We began with a 63-residue minibinder of three helices, which could not be placed on its target with any certainty.

The starting sequence was: SLLAEIRAQIAELRRLLPPAEFRRVERIEARFARRRGAYSEAGLHERRATFSDLIDRARKALA

Its target was a DeoR family transcriptional regulator from Chloroflexota, possibly just one domain of the protein: MPNNSLDREKQILEYLREHGNASIQELVEVFGVSNMTIHRDLKKLDEAGYIQKRHGGATLVNSSKVENESLCAMCSKTISQRAVFIVKMENEEEKRACCAHCGLMLQNRTQNVWQSLAADYLHGHMVSANQAFYLIGSDLTVCCVPSVLTFGSKSDAQKFQKGFGGQLLTMEEAVSHLHGMMHMQSGM

Predicted structure:
């Protein structure tokens, strides 16, 4: 075969650099090799320190873009795209948080923020953080306590509140609520 | 369509903003268009969310 494992390993790293992460299934489809072949490639890359295997997939460790964007800027937990919160600064740099809990705190600590985006929990796409609705402390957990779910639609948020509880708040109200909770937690 | 909504958003920003400020909108859109997945569902939703926020700010500045 003209394409050897070193060439494929480089291509996997470039793919992860461009996409942030990938599932094993995704890599199987992209590179046209067996599941076992991808597992072995990822194991080699993981052992060499270039990637981190997670949840049936992989992320880069030493890409400055991918490594910084894969971990929450506030708590260092792994970022899930379903809950991600992105803080954009005037210089067009971005910081990412694992969820709106950390995201709202990160936003308030960051100088020269021009915009923030949050993942809509129901639809999985980004919405404007200042136009979104926040459900704090529902039975549905994400990654941080109290959990914070974000919705672009008030009616969607109300459906989740009715089913799972929690306080439904605007962005400003959610920031105030979490600030109070942070003071209680820091005393422990 | 999402793309049609985004084009309408940019047209609205052109009406609301001075030309110098609108050039920033153009640079932002050009940057989005160069990303991988620029026309994917996720990419288009991020673009729409970005411009929705900018329209809201522009309207508040005129009030």
């Amino acid at each position: 075969m003209p394409n050897n494992s070193l060439d494929r390993e480089k291509q996997i790293l470039e793919y992860l650099r461009e996409h942030g992460n990938a599932s094993i299934q995704e890599l199987v489809e992209v590179f046209g090799v067996s599941n076992m072949t991808i597992h072995r490639d990822l194991k080699k890359l993981d052992e060499a320190g270039y990637i981190q295997k997670r949840h049936g997939g992989a992320t880069l460790v030493n890409s400055s873009k991918v490594e910084n964007e894969s971990l929450c800027a506030m708590c260092s937990k792994t970022i899930s795209q379903r809950a991600v919160f992105i803080v954009k600064m005037e210089n067009e740099e971005e910081k990412r948080a694992c969820c709106a809990h950390c995201g709202l705190m990160l936003q308030n600590r960051t100088q020269n923020v021009w915009q923030s985006l949050a993942a809509d929990y129901l639809h999985g796409h980004m919405v404007s953080a200042n136009q979104a609705f926040y459900l704090i402390g529902s039975d549905l957990t994400v990654c941080c306590v109290p959990s914070v779910l974000t919705f672009g639609s008030k009616s969607d948020a109300q459906k989740f509140q009715k089913g799972f509880g929690g306080q439904l708040l605007t962005m400003e109200e959610a920031v105030s609520h979490l600030h109070g909770m942070m003071h209680m937690q820091s005393g422990m | 369509s999402l793309l049609a909504e985004i084009r309408a958003q940019i047209a609205e920003l052109r009406r609301l903003l001075p030309p110098a400020e609108f050039r920033r909108v153009e640079r932002i859109e050009a940057r989005f268009a160069r990303r991988r997945g620029a026309y994917s569902e996720a990419g288009l939703h991020e673009r729409r969310a970005t411009f929705s926020d900018l329209i809201d700010r522009a309207r508040k500045a005129l009030a």

All structures and effects on binding came from modelling, and none was tested experimentally. Each mutant was built on and compared with the best design so far, which I'll call the template. Mutations always refer to the binder.

The first mutant combined R36→Y in helix 2 with L54→R and R57→I in helix 3, and was predicted to behave much like the template. Two arginines gave way to uncharged side chains, while a leucine became charged. Neither version had a reliable placement, so there were no contacts to interpret, and the template stayed.

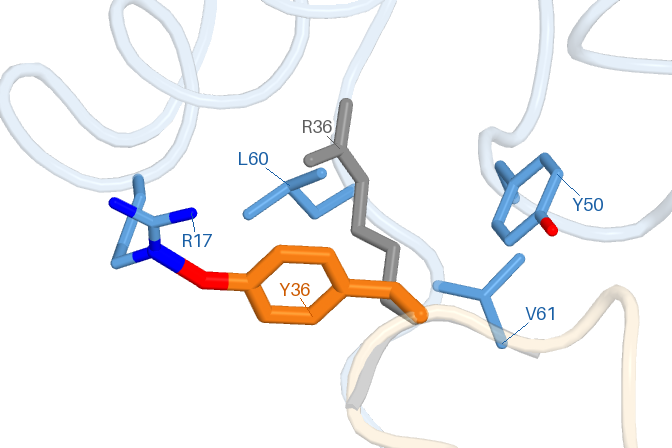
R36→Y near target R17, Y50, L60 and V61, with the old binder laid onto the new pose; in the close-ups, old side chains are gray, new ones orange and target residues blue. The close-ups each come from a single predicted structure, whose polar contacts are dashed; the description keeps to bonds found in a majority of the models.

After R24→Y in helix 2 and T50→Q in helix 3, the binder was expected to bind more loosely. It had traded a positive charge for an aromatic ring, and a short polar side chain for a longer one. Its position remained uncertain, and the loss could not be assigned to either mutation.

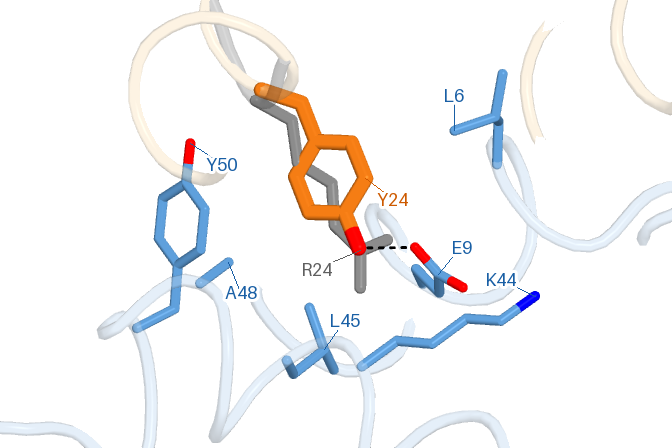
R24→Y, with target L6, E9, K44, L45, A48 and Y50.

D53→E, applied to helix 3, yielded a binder predicted to be equivalent to the template. The acid reached one carbon farther with the same charge, and the binder still had no definite place on the target. It was not kept.

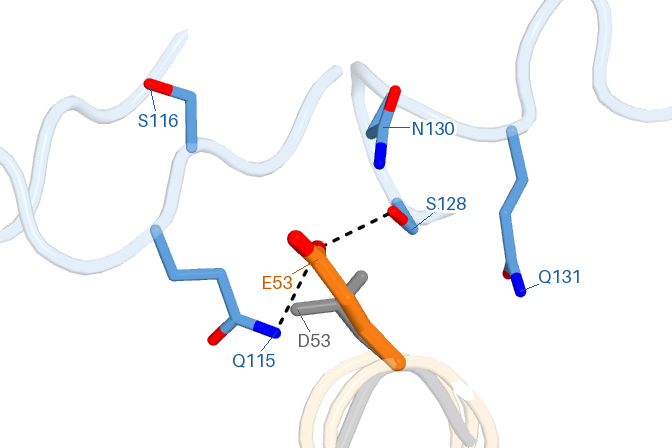
D53→E, with target Q115, S116, S128, N130 and Q131.

For A49→S with L54→V, both in helix 3, predicted affinity was about flat. Adding a hydroxyl at one position and shrinking a hydrophobic side chain at the other left the docking unresolved, and neither went forward.

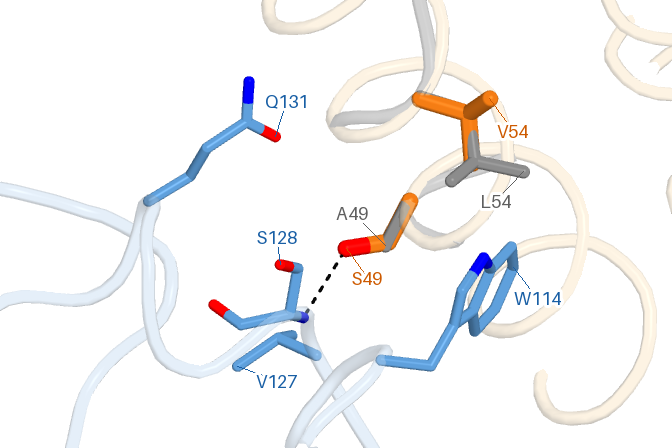
A49→S and L54→V, with target W114, V127, S128 and Q131.

R35→T in helix 2, with E46→K and D53→E in helix 3, rendered the binder less sticky toward the target in the model. D53→E had made little difference alone, so suspicion fell on the lost arginine or the reversed charge at 46. No dependable contacts were available to decide between them.

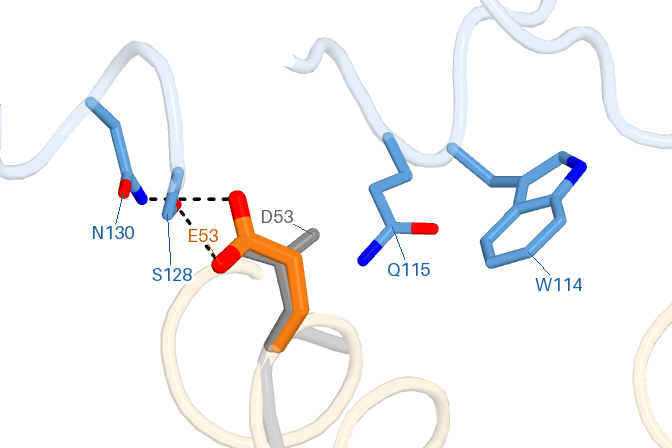
D53→E, with target W114, Q115, S128 and N130.

The mutant carrying R24→E in helix 2, and T50→S and L54→F in helix 3, was predicted to behave as a compromised binder. It combined a charge reversal, a trimmed polar side chain and a new aromatic ring. With the pose still in doubt, their effects could not be separated.

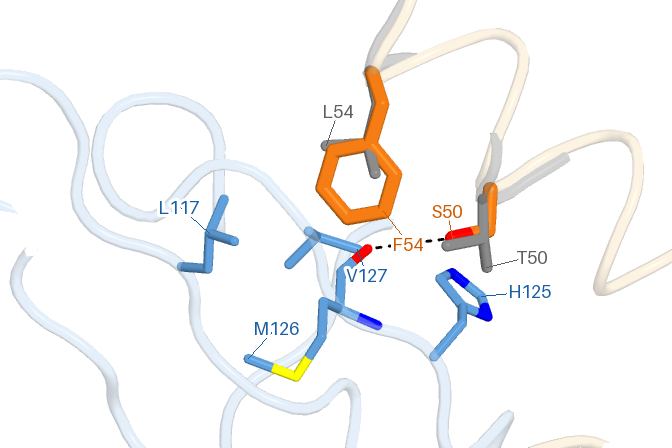
T50→S and L54→F, with target L117, H125, M126 and V127.

After H45→E in helix 3, the binder was expected to bind about as before. Replacing the imidazole ring with an acid produced no trustworthy interface, so the histidine stayed.

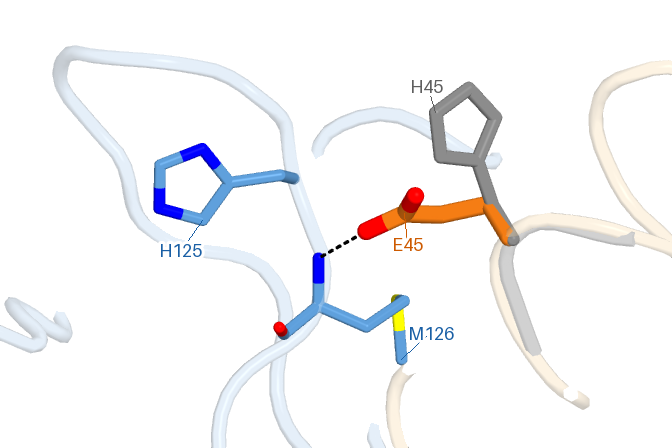
H45→E, with target H125 and M126.

R35→K in helix 2 and H45→T in helix 3 together yielded a looser binder by prediction. Lysine preserved the charge but lacked arginine's broad hydrogen-bonding group, and threonine generally suits a helix poorly. Either could have mattered, but the uncertain placement offered no explanation.

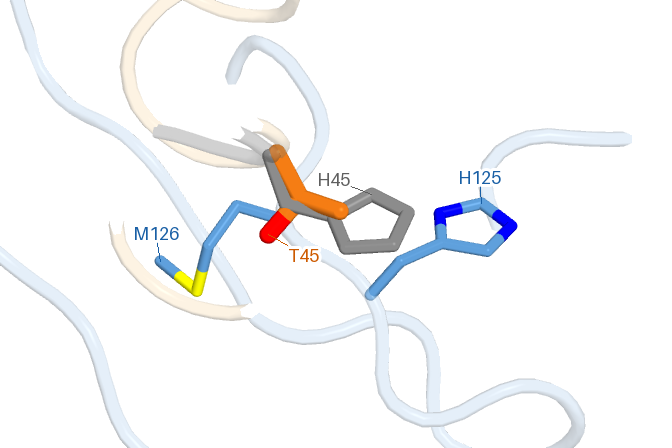
R35→K was paired with H45→T, the mutation shown here with target H125 and M126.

With A38→E, in the loop between helices 2 and 3, computed affinity came out roughly level. The extra negative charge did not settle the binder anywhere, and the starting design remained the template.

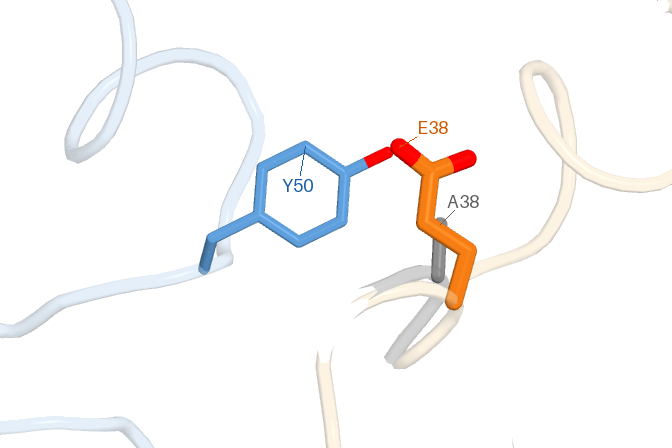
A38→E, with target Y50.

R36→F in helix 2, plus E46→K and D53→L in helix 3, made the modelled binder less sticky. Two charged residues became hydrophobic, and the pose stayed ambiguous. Both mutants containing E46→K had now fared worse, although it had never been tried alone.

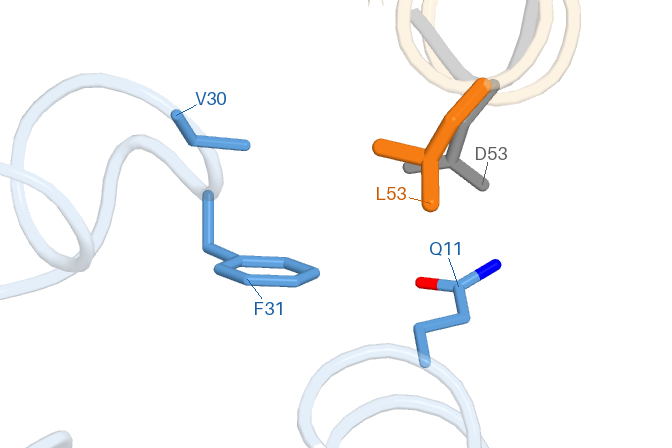
D53→L, with target Q11, V30 and F31.

The combination of R31→Y and F32→H in helix 2 with D53→I in helix 3 was predicted to behave as a weaker binder. It removed two charges and made an aromatic position more polar. Again there was no credible interface from which to read a cause.

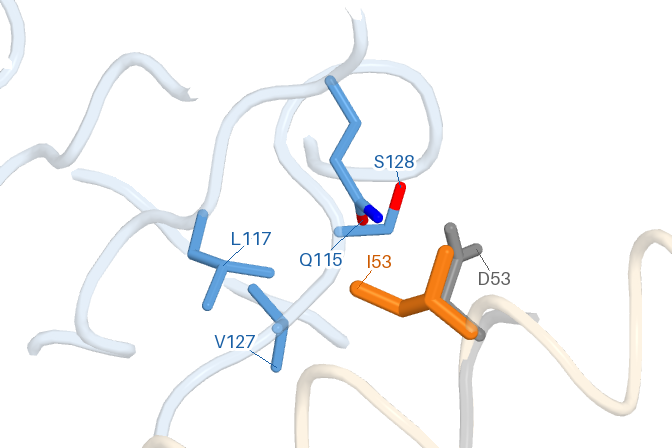
D53→I, with target Q115, L117, V127 and S128.

After T50→D in helix 3, the binder was expected to bind tighter. The threonine version had lacked a settled pose, whereas D50 formed a salt bridge with target K88 and rested against target Q115, both on strands. Since this was the only mutation, the credit was its own. The likely reason was that a carboxylate could pair with the lysine and anchor the helix, which threonine, and the uncharged glutamine and serine tried earlier, could not do in the same way. This mutant became the template.

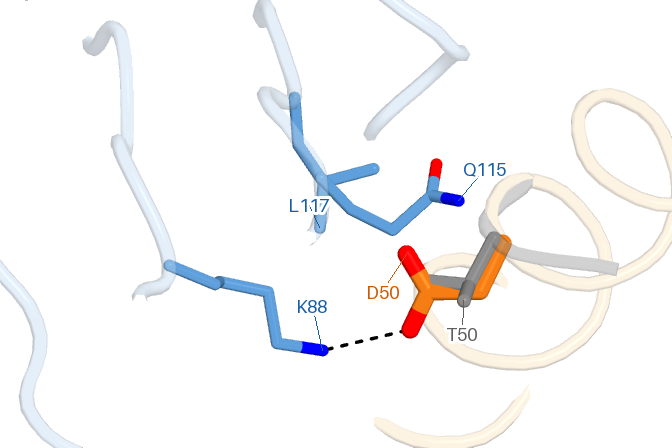
T50→D, with target K88, Q115 and L117.

E26→M and E29→D in helix 2, with L54→F in helix 3, yielded a far tighter binder in the prediction. Position 26 had no lasting contact with the target before or after. At 29, the shorter acid lost a hydrogen bond to target W114 but still lay against it. L54 had touched both W114 and Q115 of the target, while F54 touched W114 alone. Elsewhere, binder F32 gained contact with target E93, binder E46 formed a salt bridge with target K88, and binder V25 left W114.

An aromatic ring against the tryptophan and another acid at the lysine were plausible sources of the gain. But no mutation was isolated, and L54→F had already appeared in a weaker mutant with different partners. All three went into the template.

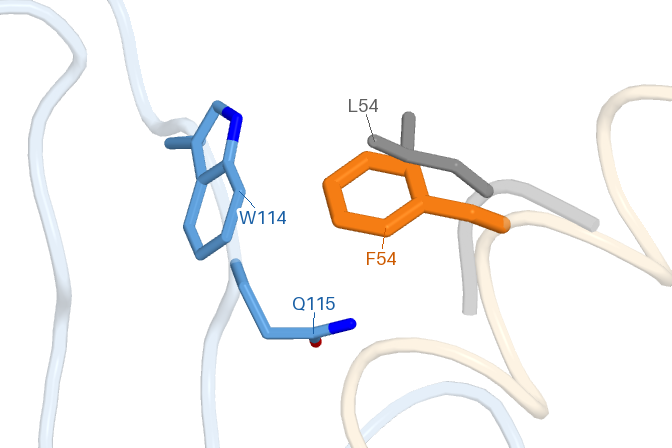
L54→F, with target W114 and Q115.

For R48→H, D50→M and D56→H, all in helix 3, predicted affinity was sharply down. M50 kept the backbone hydrogen bond and contact with target Q115, but lost the salt bridge to target K88. Position 48 gave up a glancing touch on target H125, while H56 lay more fully against target Q131 than the aspartate had. The pose shifted: binder F32 lost target K88, E92 and E93, although binder D53 gained a hydrogen bond to target S128 and binder F54 reached Q115. Given what D50 had achieved alone, losing its charge was the likeliest cause, though the histidines might have contributed. The template was retained.

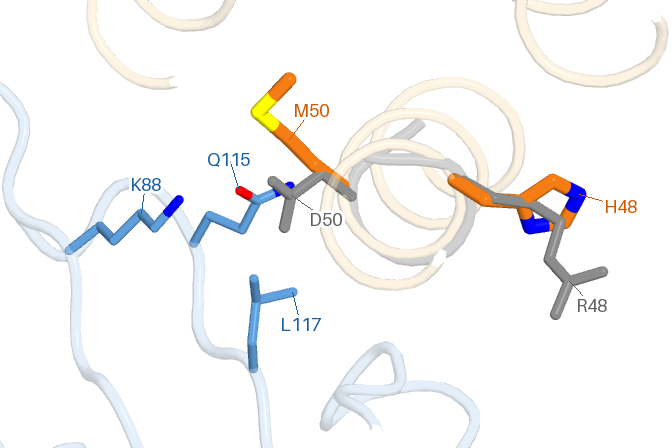
D50→M and R48→H, with target K88, Q115 and L117.

L3→R and I6→V, both in helix 1, rendered the binder stickier in the model. Neither position made a persistent target contact before or after. Farther off, binder F54 gained contact with target Q115, and binder R57 lost its hydrogen bond to the backbone of target W114. The contacts did not really explain the gain, which may have come indirectly from how the helices sat together. Both mutations were carried into the template.

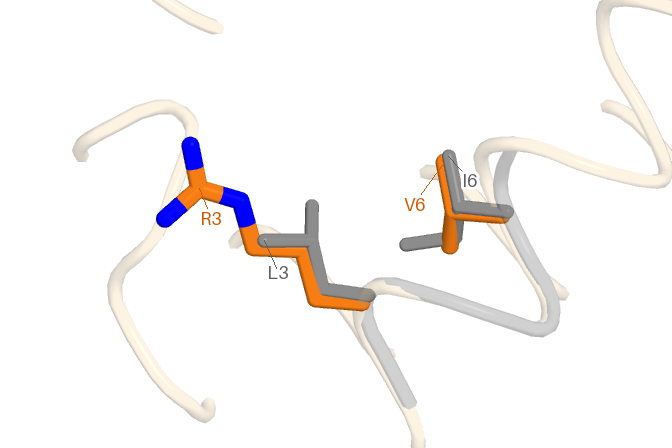
L3→R and I6→V, with no target residue close enough to be drawn.

The mutant with F32→L in helix 2 and D53→P in helix 3 was predicted to behave as a severely compromised binder. F32 had spanned target K88, E92, E93 and W114, whereas the smaller leucine reached only K88 and W114. P53 lay against target Q115, S128 and N130, but lacked the aspartate's hydrogen bonds to Q115 and N130. Proline also has no backbone NH and tends to distort a helix.

The binder shifted, making some new contacts, but its D29 lost target W114, its D50 no longer leaned on target Q115, and its S52 lost a backbone hydrogen bond to target Q131. Either mutation could plausibly have done harm, and neither was kept.

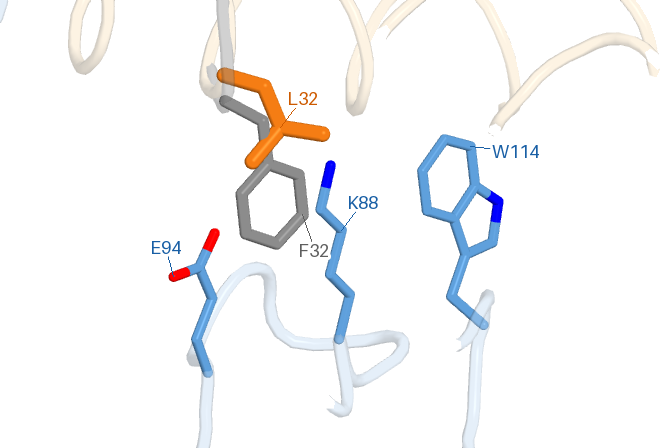
F32→L, with target K88, E94 and W114.

After R24→K in helix 2 and A38→S in the following loop, the binder was expected to bind more loosely. Like the arginine, K24 formed a salt bridge with E90 in a target loop, and position 38 had no steady contact in either form. The contacts therefore left the loss unexplained. Arginine might pair better with that glutamate, but the serine could not be ruled out. The template stood.

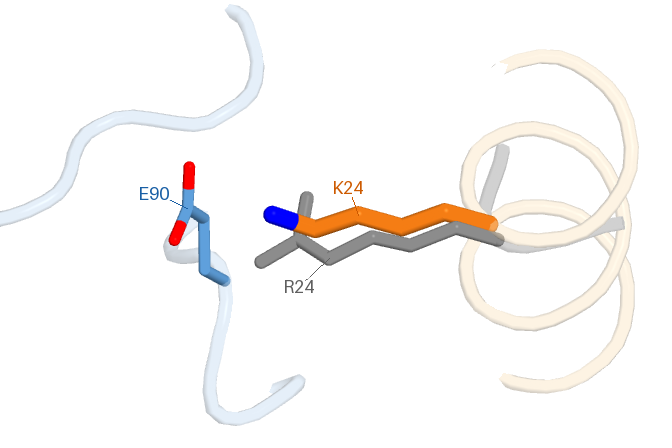
R24→K, with target E90.

D29→L, applied to helix 2, yielded a much looser binder by prediction. Leucine touched target W114 just as aspartate had, but the pose moved. Binder R24 lost its salt bridge to target E90, and binder E46 lost contact with target M126. New interactions of binder F32 and R35 with target E94, and of binder R57 with the W114 backbone, evidently did not compensate. A hydrophobic residue beside a tryptophan might sound attractive, but here it seemed to favor a poorer seating than the small acid did. It was not kept.

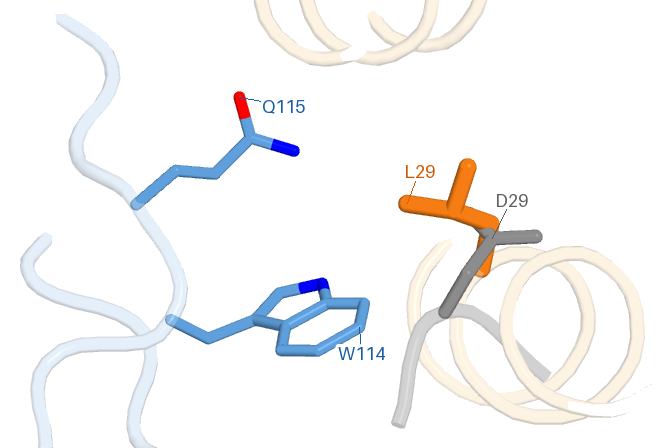
D29→L, with target W114 and Q115.

The best design overall thus carried L3→R, I6→V, E26→M, E29→D, T50→D and L54→F. It was predicted to bind far better than the start, with a confidently modelled interface.

Its sequence was: SLRAEVRAQIAELRRLLPPAEFRRVMRIDARFARRRGAYSEAGLHERRADFSDFIDRARKALA

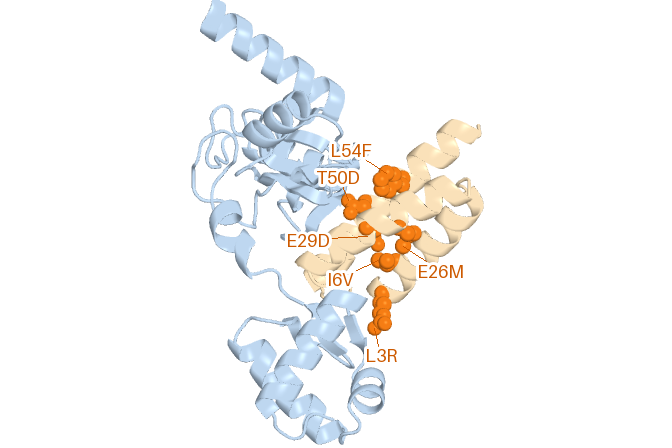
The whole final complex, with the target pale blue, the binder pale orange and side chains that differ from the start as orange spheres.

So what did this target want? The predictions favored helices 2 and 3 laid across its strands, with an acid at binder position 50 facing target K88 and binder E46 sharing that lysine. Around target W114 they favored aromatic rings at binder 32 and 54, hydrophobic I28 and a small acid at 29, although the rings were only ever changed alongside other mutations.

Along helix 2, binder arginines met the target's acids: R24 with E90, R27 and R31 with E92, and R36 with E94. Along helix 3, binder H45 and A49 rested on target H125 and V127, while polar S52 hydrogen-bonded to target Q131, and D53 to target Q115 and N130. Binder R35 and R36 also sat near the like charges of target K65 and R96, respectively, so the charge match was imperfect.

The clearest thing to avoid was leucine at 29. Less directly, the predictions disfavored combinations that removed the acid at 50, reversed the charge at 46, shrank the ring at 32, put proline at 53 or replaced the arginine at 24 or 35.